# Designing a minibinder against a PRC-barrel domain protein

The surface covered by the binder combined an exposed strand near the target's N-terminus, a loop carrying a phenylalanine, and a neighboring patch with a tryptophan and several glycines. The target was a PRC-barrel domain-containing protein from a Solirubrobacterales bacterium, and the binder had 63 residues. All structures and changes in binding here were predicted, not measured.

Target sequence: MAAARTTQRLYGATKPGVAEARSWIGSRVTDSFGSGLGRLEDVWVDAEKGEPSWLLLREGRFGNGRHRLAPFEGATAGGGQVWLPFERDKVRSSPEIGSNEILTQALGDRLRKHYGVS

Starting binder: MKKEIKRVKTPGGFDLVFELDEEGRVMPLEVDADEELEEEAGREINRNMRRIHREWERARRAA

Predicted structure:
């Protein structure tokens, strides 16, 4: 029996859970113009709701590239890629994340203001 | 904000659906393929996102 053609919804559908989002770790991340943002290093989870909130990206081609956070909202994945509804310049101008940094309320407020999200 | 739907039939046999907004942002919405999305489809999606964005830029400059 031949495989049936399927339609896979990538963006704007049901919000992925923590397990699905973490399965994306290691994927290339691409902005809303098709430009590369680096690789997905980790998924930060909202402690209150237990839902993904931020994507930790490692940008650059060197082994110790800069880390940036981008909102999880609107992200989707497929074909070894993660797509974000933000342009590269927006991500590259966000606060750089230190190796031992935690998501303080102040950092979260800066990021939400930077990306224009609540 | 007005958004357009762009449908693309690829040489690899994937039908792709994208959303383009008034700021030139492109997001893949759907893949209609014979199998689950493969890495090759991801590269094709990225190629088409860049093409759609470039076409939007050209149209904007001509206006």
């Amino acid at each position: 029996m031949a495989a049936a053609r399927t339609t896979q919804r990538l963006y704007g559908a049901t919000k992925p859970g923590v397990a699905e989002a973490r399965s994306w770790i290691g994927s290339r991340v691409t902005d809303s113009f098709g430009s590369g943002l680096g690789r997905l290093e980790d998924v930060w989870v909202d402690a209150e709701k237990g839902e993904p909130s931020w994507l930790l990206l490692r940008e650059g081609r060197f082994g110790n590239g800069r880390h940036r956070l981008a909102p999880f909202e609107g992200a989707t994945a497929g074909g070894g890629q993660v797509w974000l509804p933000f342009e590269r310049d927006k991500v590259r101008s966000s606060p750089e994340i230190g190796s031992n940094e935690i998501l303080t309320q102040a950092l979260g407020d800066r990021l939400r203001k930077h990306y224009g999200v609540s | 904000m007005k958004k357009e739907i762009k449908r693309v039939k690829t040489p690899g046999g994937f039908d792709l659906v994208f959303e383009l907004d008034e700021e030139g942002r492109v997001m893949p919405l759907e893949v209609d393929a014979d199998e689950e999305l493969e890495e090759e489809a991801g590269r094709e999606i990225n190629r088409n996102m860049r093409r759609i964005h470039r076409e939007w830029e050209r149209a904007r400059r001509a206006a």

The binder's third strand made backbone hydrogen bonds with target T6, Q8, L10 and S32, while its helix lay across target W83, G34 and F33. Each variant was built on the best design so far and compared with it. All substitutions were in the binder.

## The helix over the tryptophan patch

The binder with N to T at position 46 was predicted to be a much stronger hit than the starting design. Threonine kept the asparagine's hydrogen bonds to target Q81 and W83 and added packing against target G34. Its short, branched side chain probably filled the space better while still offering a polar group. This substitution was carried forward.

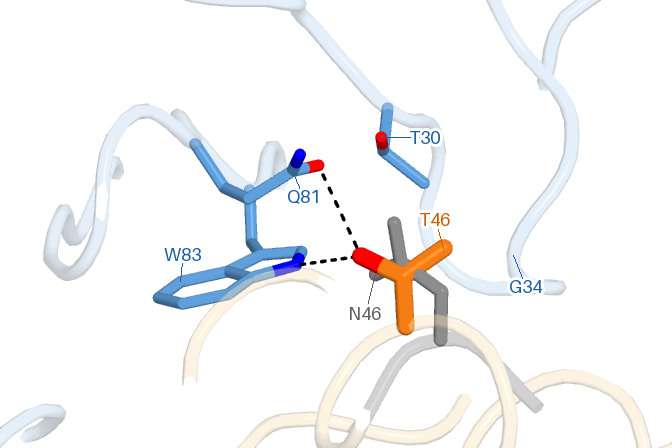
N to T at position 46 near target T30, G34, Q81 and W83, with the old side chain gray, the new one orange and target residues blue. Throughout, dashed lines are the polar contacts of just the one model drawn; the text counts only contacts that most of the models share.

As a result of R to F at position 50, predicted affinity decreased. Arginine had packed against target G34 and hydrogen-bonded to its backbone, whereas phenylalanine, which cannot donate that bond, only grazed target F33 and G34. Binder L29 also lost its backbone bond to target L10, and new packing on target Y11 apparently did not compensate.

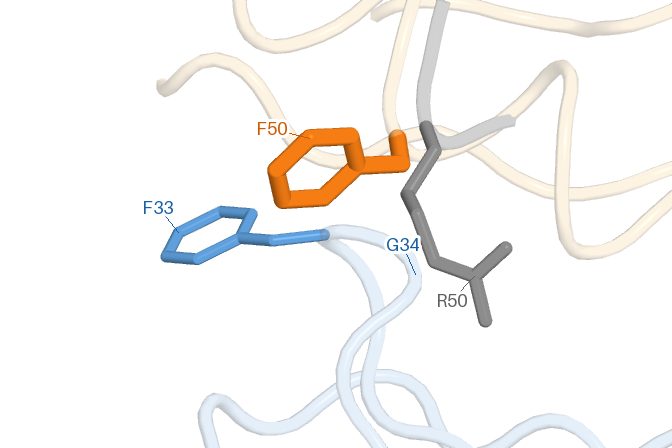
R to F at position 50, beside target F33 and G34.

The next variant paired L to Q at position 37 with G to A at position 42, and was predicted to bind more strongly than the best design so far. Glutamine gave up the leucine's contact with target G78. Alanine packed against target G79, Q81 and W83, which glycine had only brushed, and binder E39 gained contact with target G79, although a few strand contacts were lost. An extra methyl group and a steadier helix are plausible benefits, but neither substitution was tested alone. Both were kept.

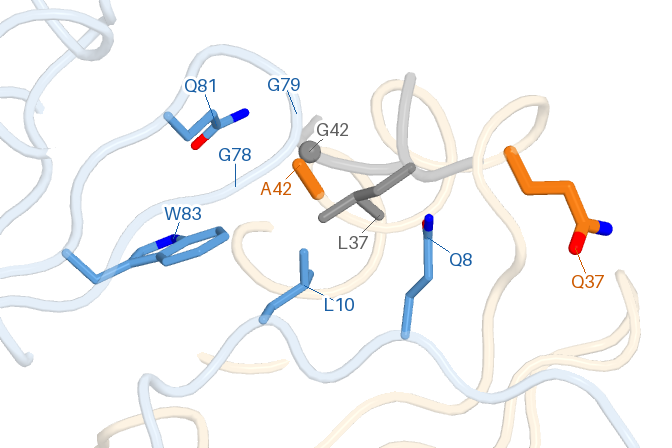
L to Q at position 37 and G to A at position 42, with target G78, G79, Q81 and W83.

## Strand 3, its preceding loop and the helix face

For L to E at position 29 with A to R at position 42, the takeaway was that predicted binding deteriorated sharply. Leucine had rested on target Y11 and alanine on target G79, Q81 and W83, but this variant could not be placed reliably on the target. A charge against the tyrosine, a long side chain in the alanine's space, or both could have been responsible.

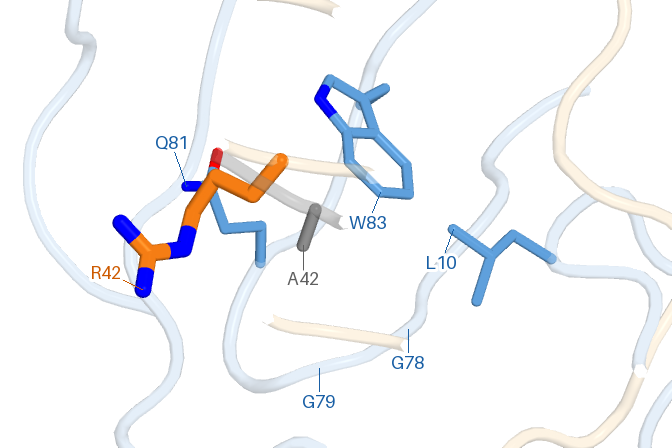
A to R at position 42, with the variant laid onto the earlier design's pose near target G79, Q81 and W83.

The binder with E to L at position 23 was a weaker predicted hit than the best design so far. This loop glutamate had only skimmed target F33, and leucine made no lasting contact. So small a change in contacts did not explain the loss.

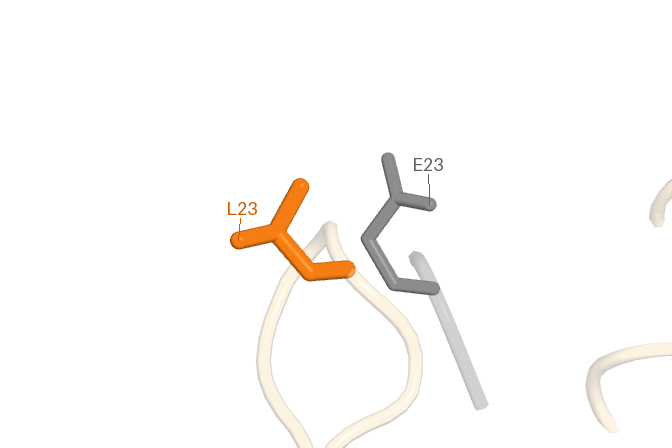
E to L at position 23, with no target residue close enough to draw.

With L to F at position 29 and A to N at position 42, predicted affinity fell steeply. No dependable binding pose emerged to replace the packing on target Y11 and around target W83. Both new side chains were larger, so crowding was a reasonable suspect, though it could not be pinned on either position.

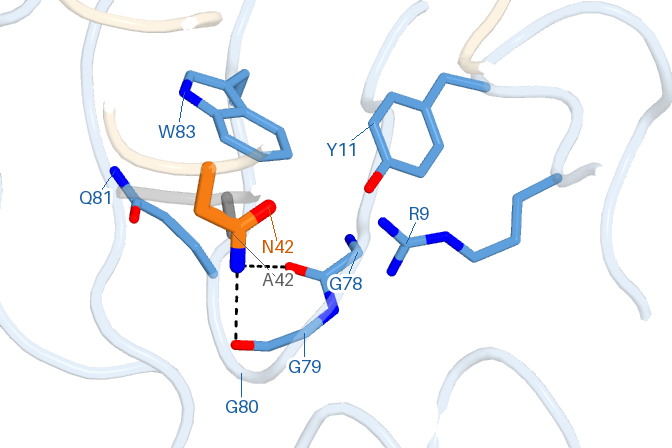
A to N at position 42, near target G79, Q81 and W83.

A variant combining E to Y at position 38 with T to W at position 46 was predicted to bind far more weakly than the best design so far. Its placement on the target was uncertain. Glutamate had been at the fringe of target G79, while threonine had hydrogen-bonded to target Q81 and W83. Tryptophan probably could not fit the threonine's site, but the tyrosine may have contributed too.

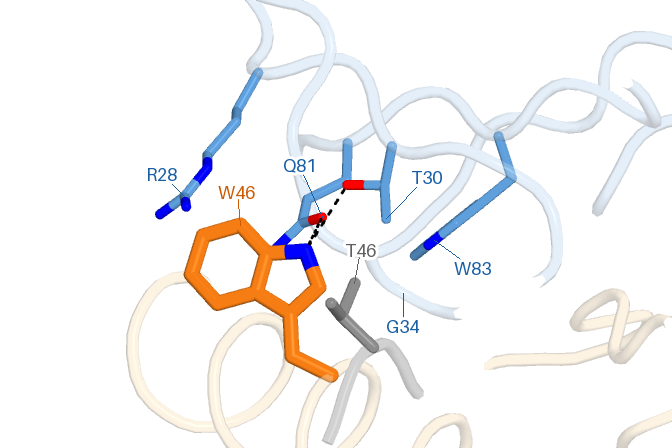
T to W at position 46, among target T30, G34, Q81 and W83.

The verdict on G to S at position 24 was a large drop in predicted binding. Glycine had made only glancing contact with target S32 and F33, yet the serine variant had no convincing pose. Glycine allows backbone angles that other residues resist, and the binder may have needed those to enter strand 3.

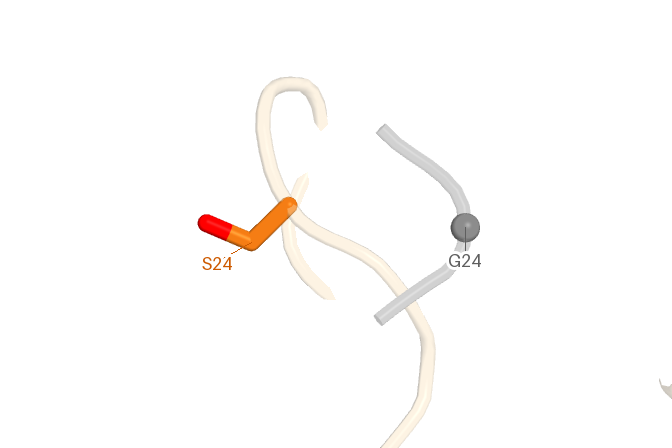
G to S at position 24, with the variant laid onto the earlier design's pose and no target residue near enough to show.

The binder with H to D at position 53 was predicted to be a much weaker hit. Histidine had packed against target F33, and with aspartate the complex could not be modelled with confidence. A short, charged side chain was probably a poor replacement for a ring lying against phenylalanine.

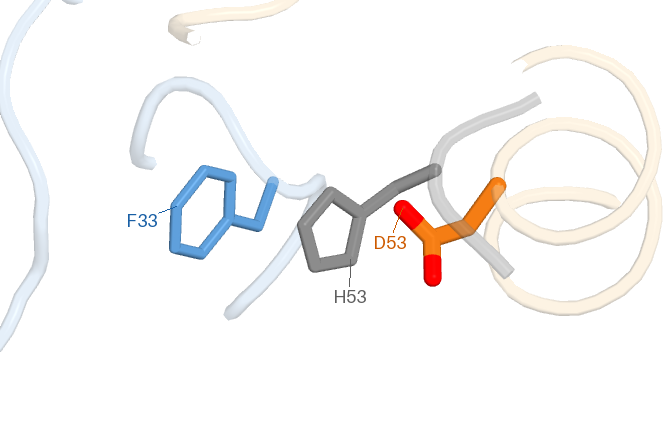
H to D at position 53 beside target F33, with the variant laid onto the earlier design's pose.

## The target's N-terminal strand and the binder's loops

As a result of D to T at position 32 and E to P at position 35, predicted affinity increased. Aspartate had formed a salt bridge and a backbone hydrogen bond with target R5. Threonine gave those up, but packed against target R5 and T7 and hydrogen-bonded to T7. Proline settled against target T6, where glutamate had made no regular contact. Threonine suits strands and proline stiffens loops, so either could have helped. Both were carried forward.

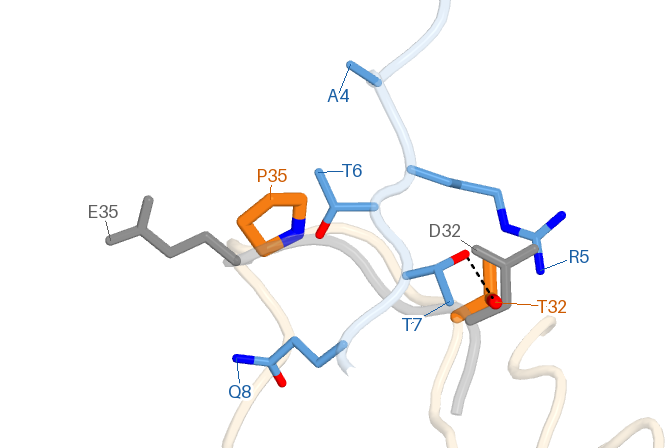
D to T at position 32 and E to P at position 35, along target R5, T6 and T7.

Next came E to L at position 23 with D to P at position 34, a variant expected to bind more weakly than the best design so far. Position 23 still only skimmed target F33, and position 34 target A4 and R5. Binder M27 and P28 gained contacts with target T76, but binder K9 came close to target R5, a possible source of charge repulsion.

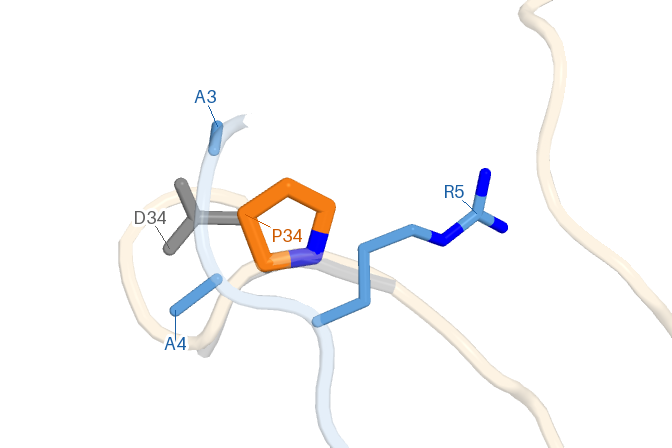
D to P at position 34, near target A3, A4 and R5.

For E to D at position 22 with D to P at position 34, predicted binding deteriorated. Neither acidic residue at position 22 held a contact with the target. Proline brushed target A4 and R5 as aspartate had, adding only a faint touch on T6, so the contacts offered no clear cause.

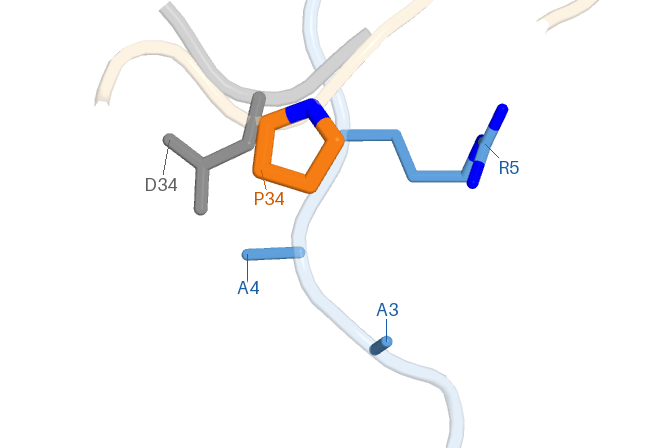
D to P at position 34, with target A3, A4 and R5 alongside.

## Along strand 3 and back to the helix

The binder with L to E at position 29 and E to I at position 30 was a far weaker predicted hit. The salt bridge to target R9 moved from position 30 to the new glutamate, while isoleucine packed against target G78 and W83. Position 29 lost its packing on target Y11 and its backbone bond to target L10. Binder V26 and R50 also lost hydrogen bonds to target S32 and G34, suggesting that the binder had shifted at the expense of its backbone pairing.

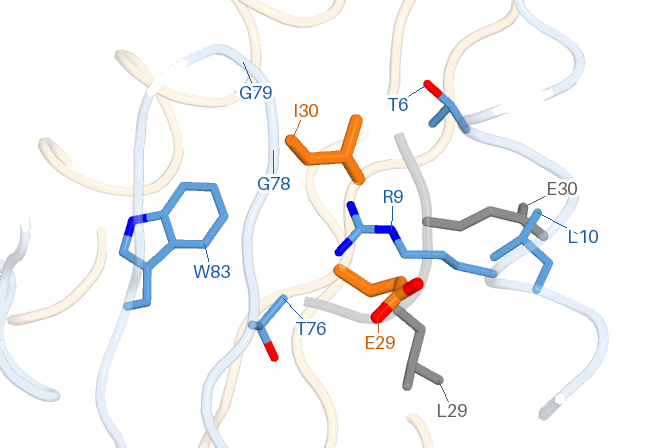
L to E at position 29 and E to I at position 30, with the old binder laid onto the new pose near target R9, L10, G78 and W83.

With D to E at position 34 and R to G at position 50, predicted affinity decreased. Position 34 remained peripheral, now grazing target T6. Glycine lost the arginine's packing and hydrogen bond at target G34, as phenylalanine had earlier. That shared loss pointed toward position 50, although this pair did not isolate it.

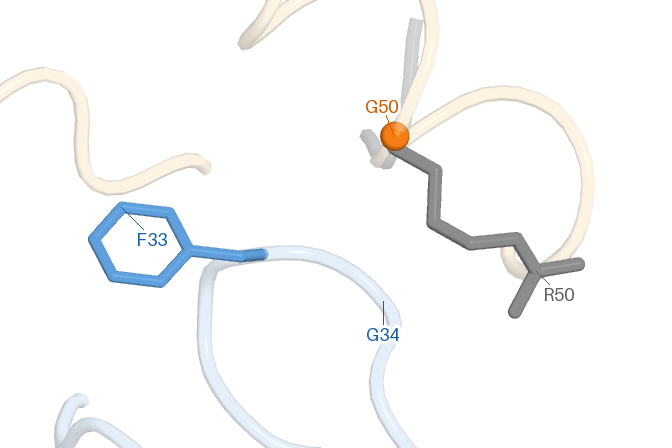
R to G at position 50, beside target F33 and G34.

A variant with E to R at position 23 and P to V at position 28 was predicted to bind much more weakly than the best design so far. Position 23 stayed at the edge of target F33. Proline had packed against target L10 and W83 and made a backbone bond with target Y11, whereas valine packed only against target T76. Binder M27 also lost contact with target W83 and L84, so disruption of this hydrophobic cluster seemed the likelier cause.

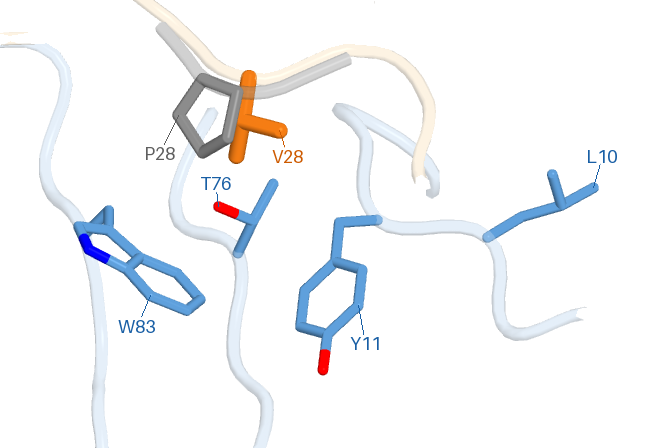
P to V at position 28, among target L10, Y11, T76 and W83.

The result for D to P at position 34 alone was a steep decline in predicted binding. Both residues only brushed target A4 and R5, and a few contacts were even gained elsewhere. Proline directly before binder P35 may have strained the loop, but the contacts explained neither the loss nor why it was milder in the two paired variants.

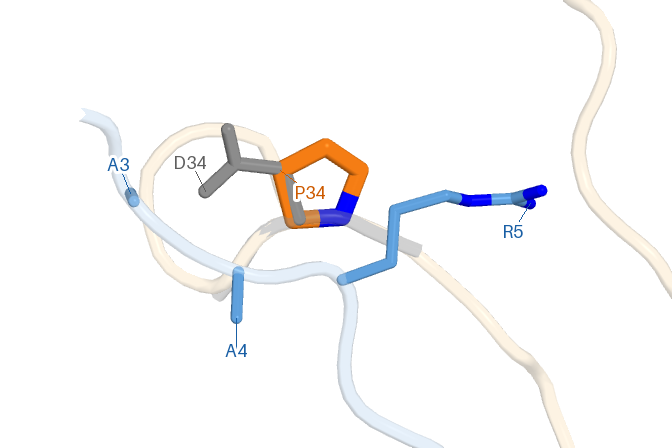
D to P at position 34, next to target A3, A4 and R5.

The binder with T to E at position 32 and A to G at position 42 was predicted to be a much weaker hit. Glutamate lost the threonine's packing on target R5 and T7 and its hydrogen bond to T7. Glycine no longer packed against target G79, Q81 and W83, and binder E39 lost target G79. With two sites loosened together, neither could take the blame alone.

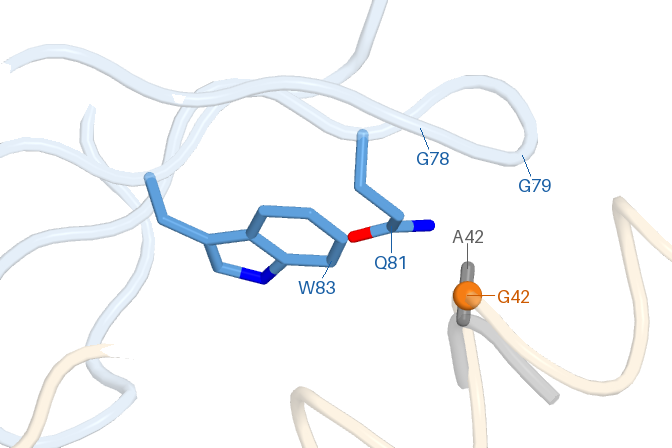
A to G at position 42, facing target G78, G79, Q81 and W83.

## The whole interface

The best design overall carried five substitutions: D to T at position 32, E to P at 35, L to Q at 37, G to A at 42 and N to T at 46. It had a confidently modelled interface and was predicted to bind far more strongly than the starting design.

Final binder: MKKEIKRVKTPGGFDLVFELDEEGRVMPLEVTADPEQEEEAAREITRNMRRIHREWERARRAA

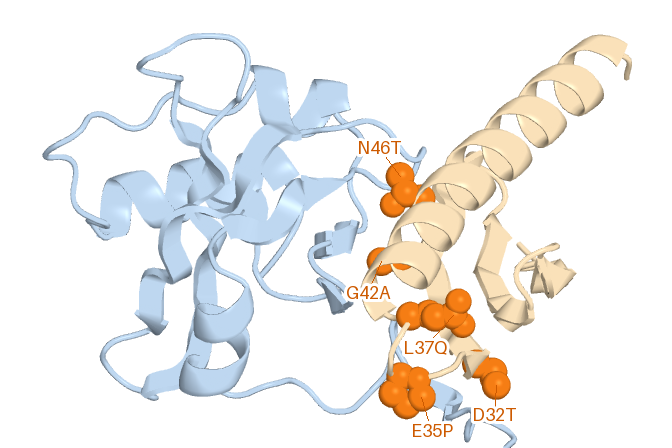
The final complex, with the target pale blue, the binder pale orange and side chains that differ from the start as orange spheres.

The predictions favored a binder strand paired with the backbone of target T6, Q8, L10 and Y11. Binder M27, P28 and L29 supplied hydrophobic packing around target L10, Y11 and W83, and binder E30 met the charge of target R9. Threonine at 32 and proline at 35 were favored as a pair beside target R5 to T7.

On the helix, the predictions favored compact side chains facing target Q81 and W83: threonine at 46 and, with less direct evidence, alanine at 42. They also favored arginine at 50 to reach the backbone of target G34, and histidine at 53 against target F33.

The changes to avoid, on these predictions, were replacing binder G24, putting proline at 34, leucine at 23 or aspartate at 53, and removing the arginine at 50. Bulky residues at 42 or 46 and replacements of binder P28 or L29 were also disfavored, though they were only seen alongside other substitutions.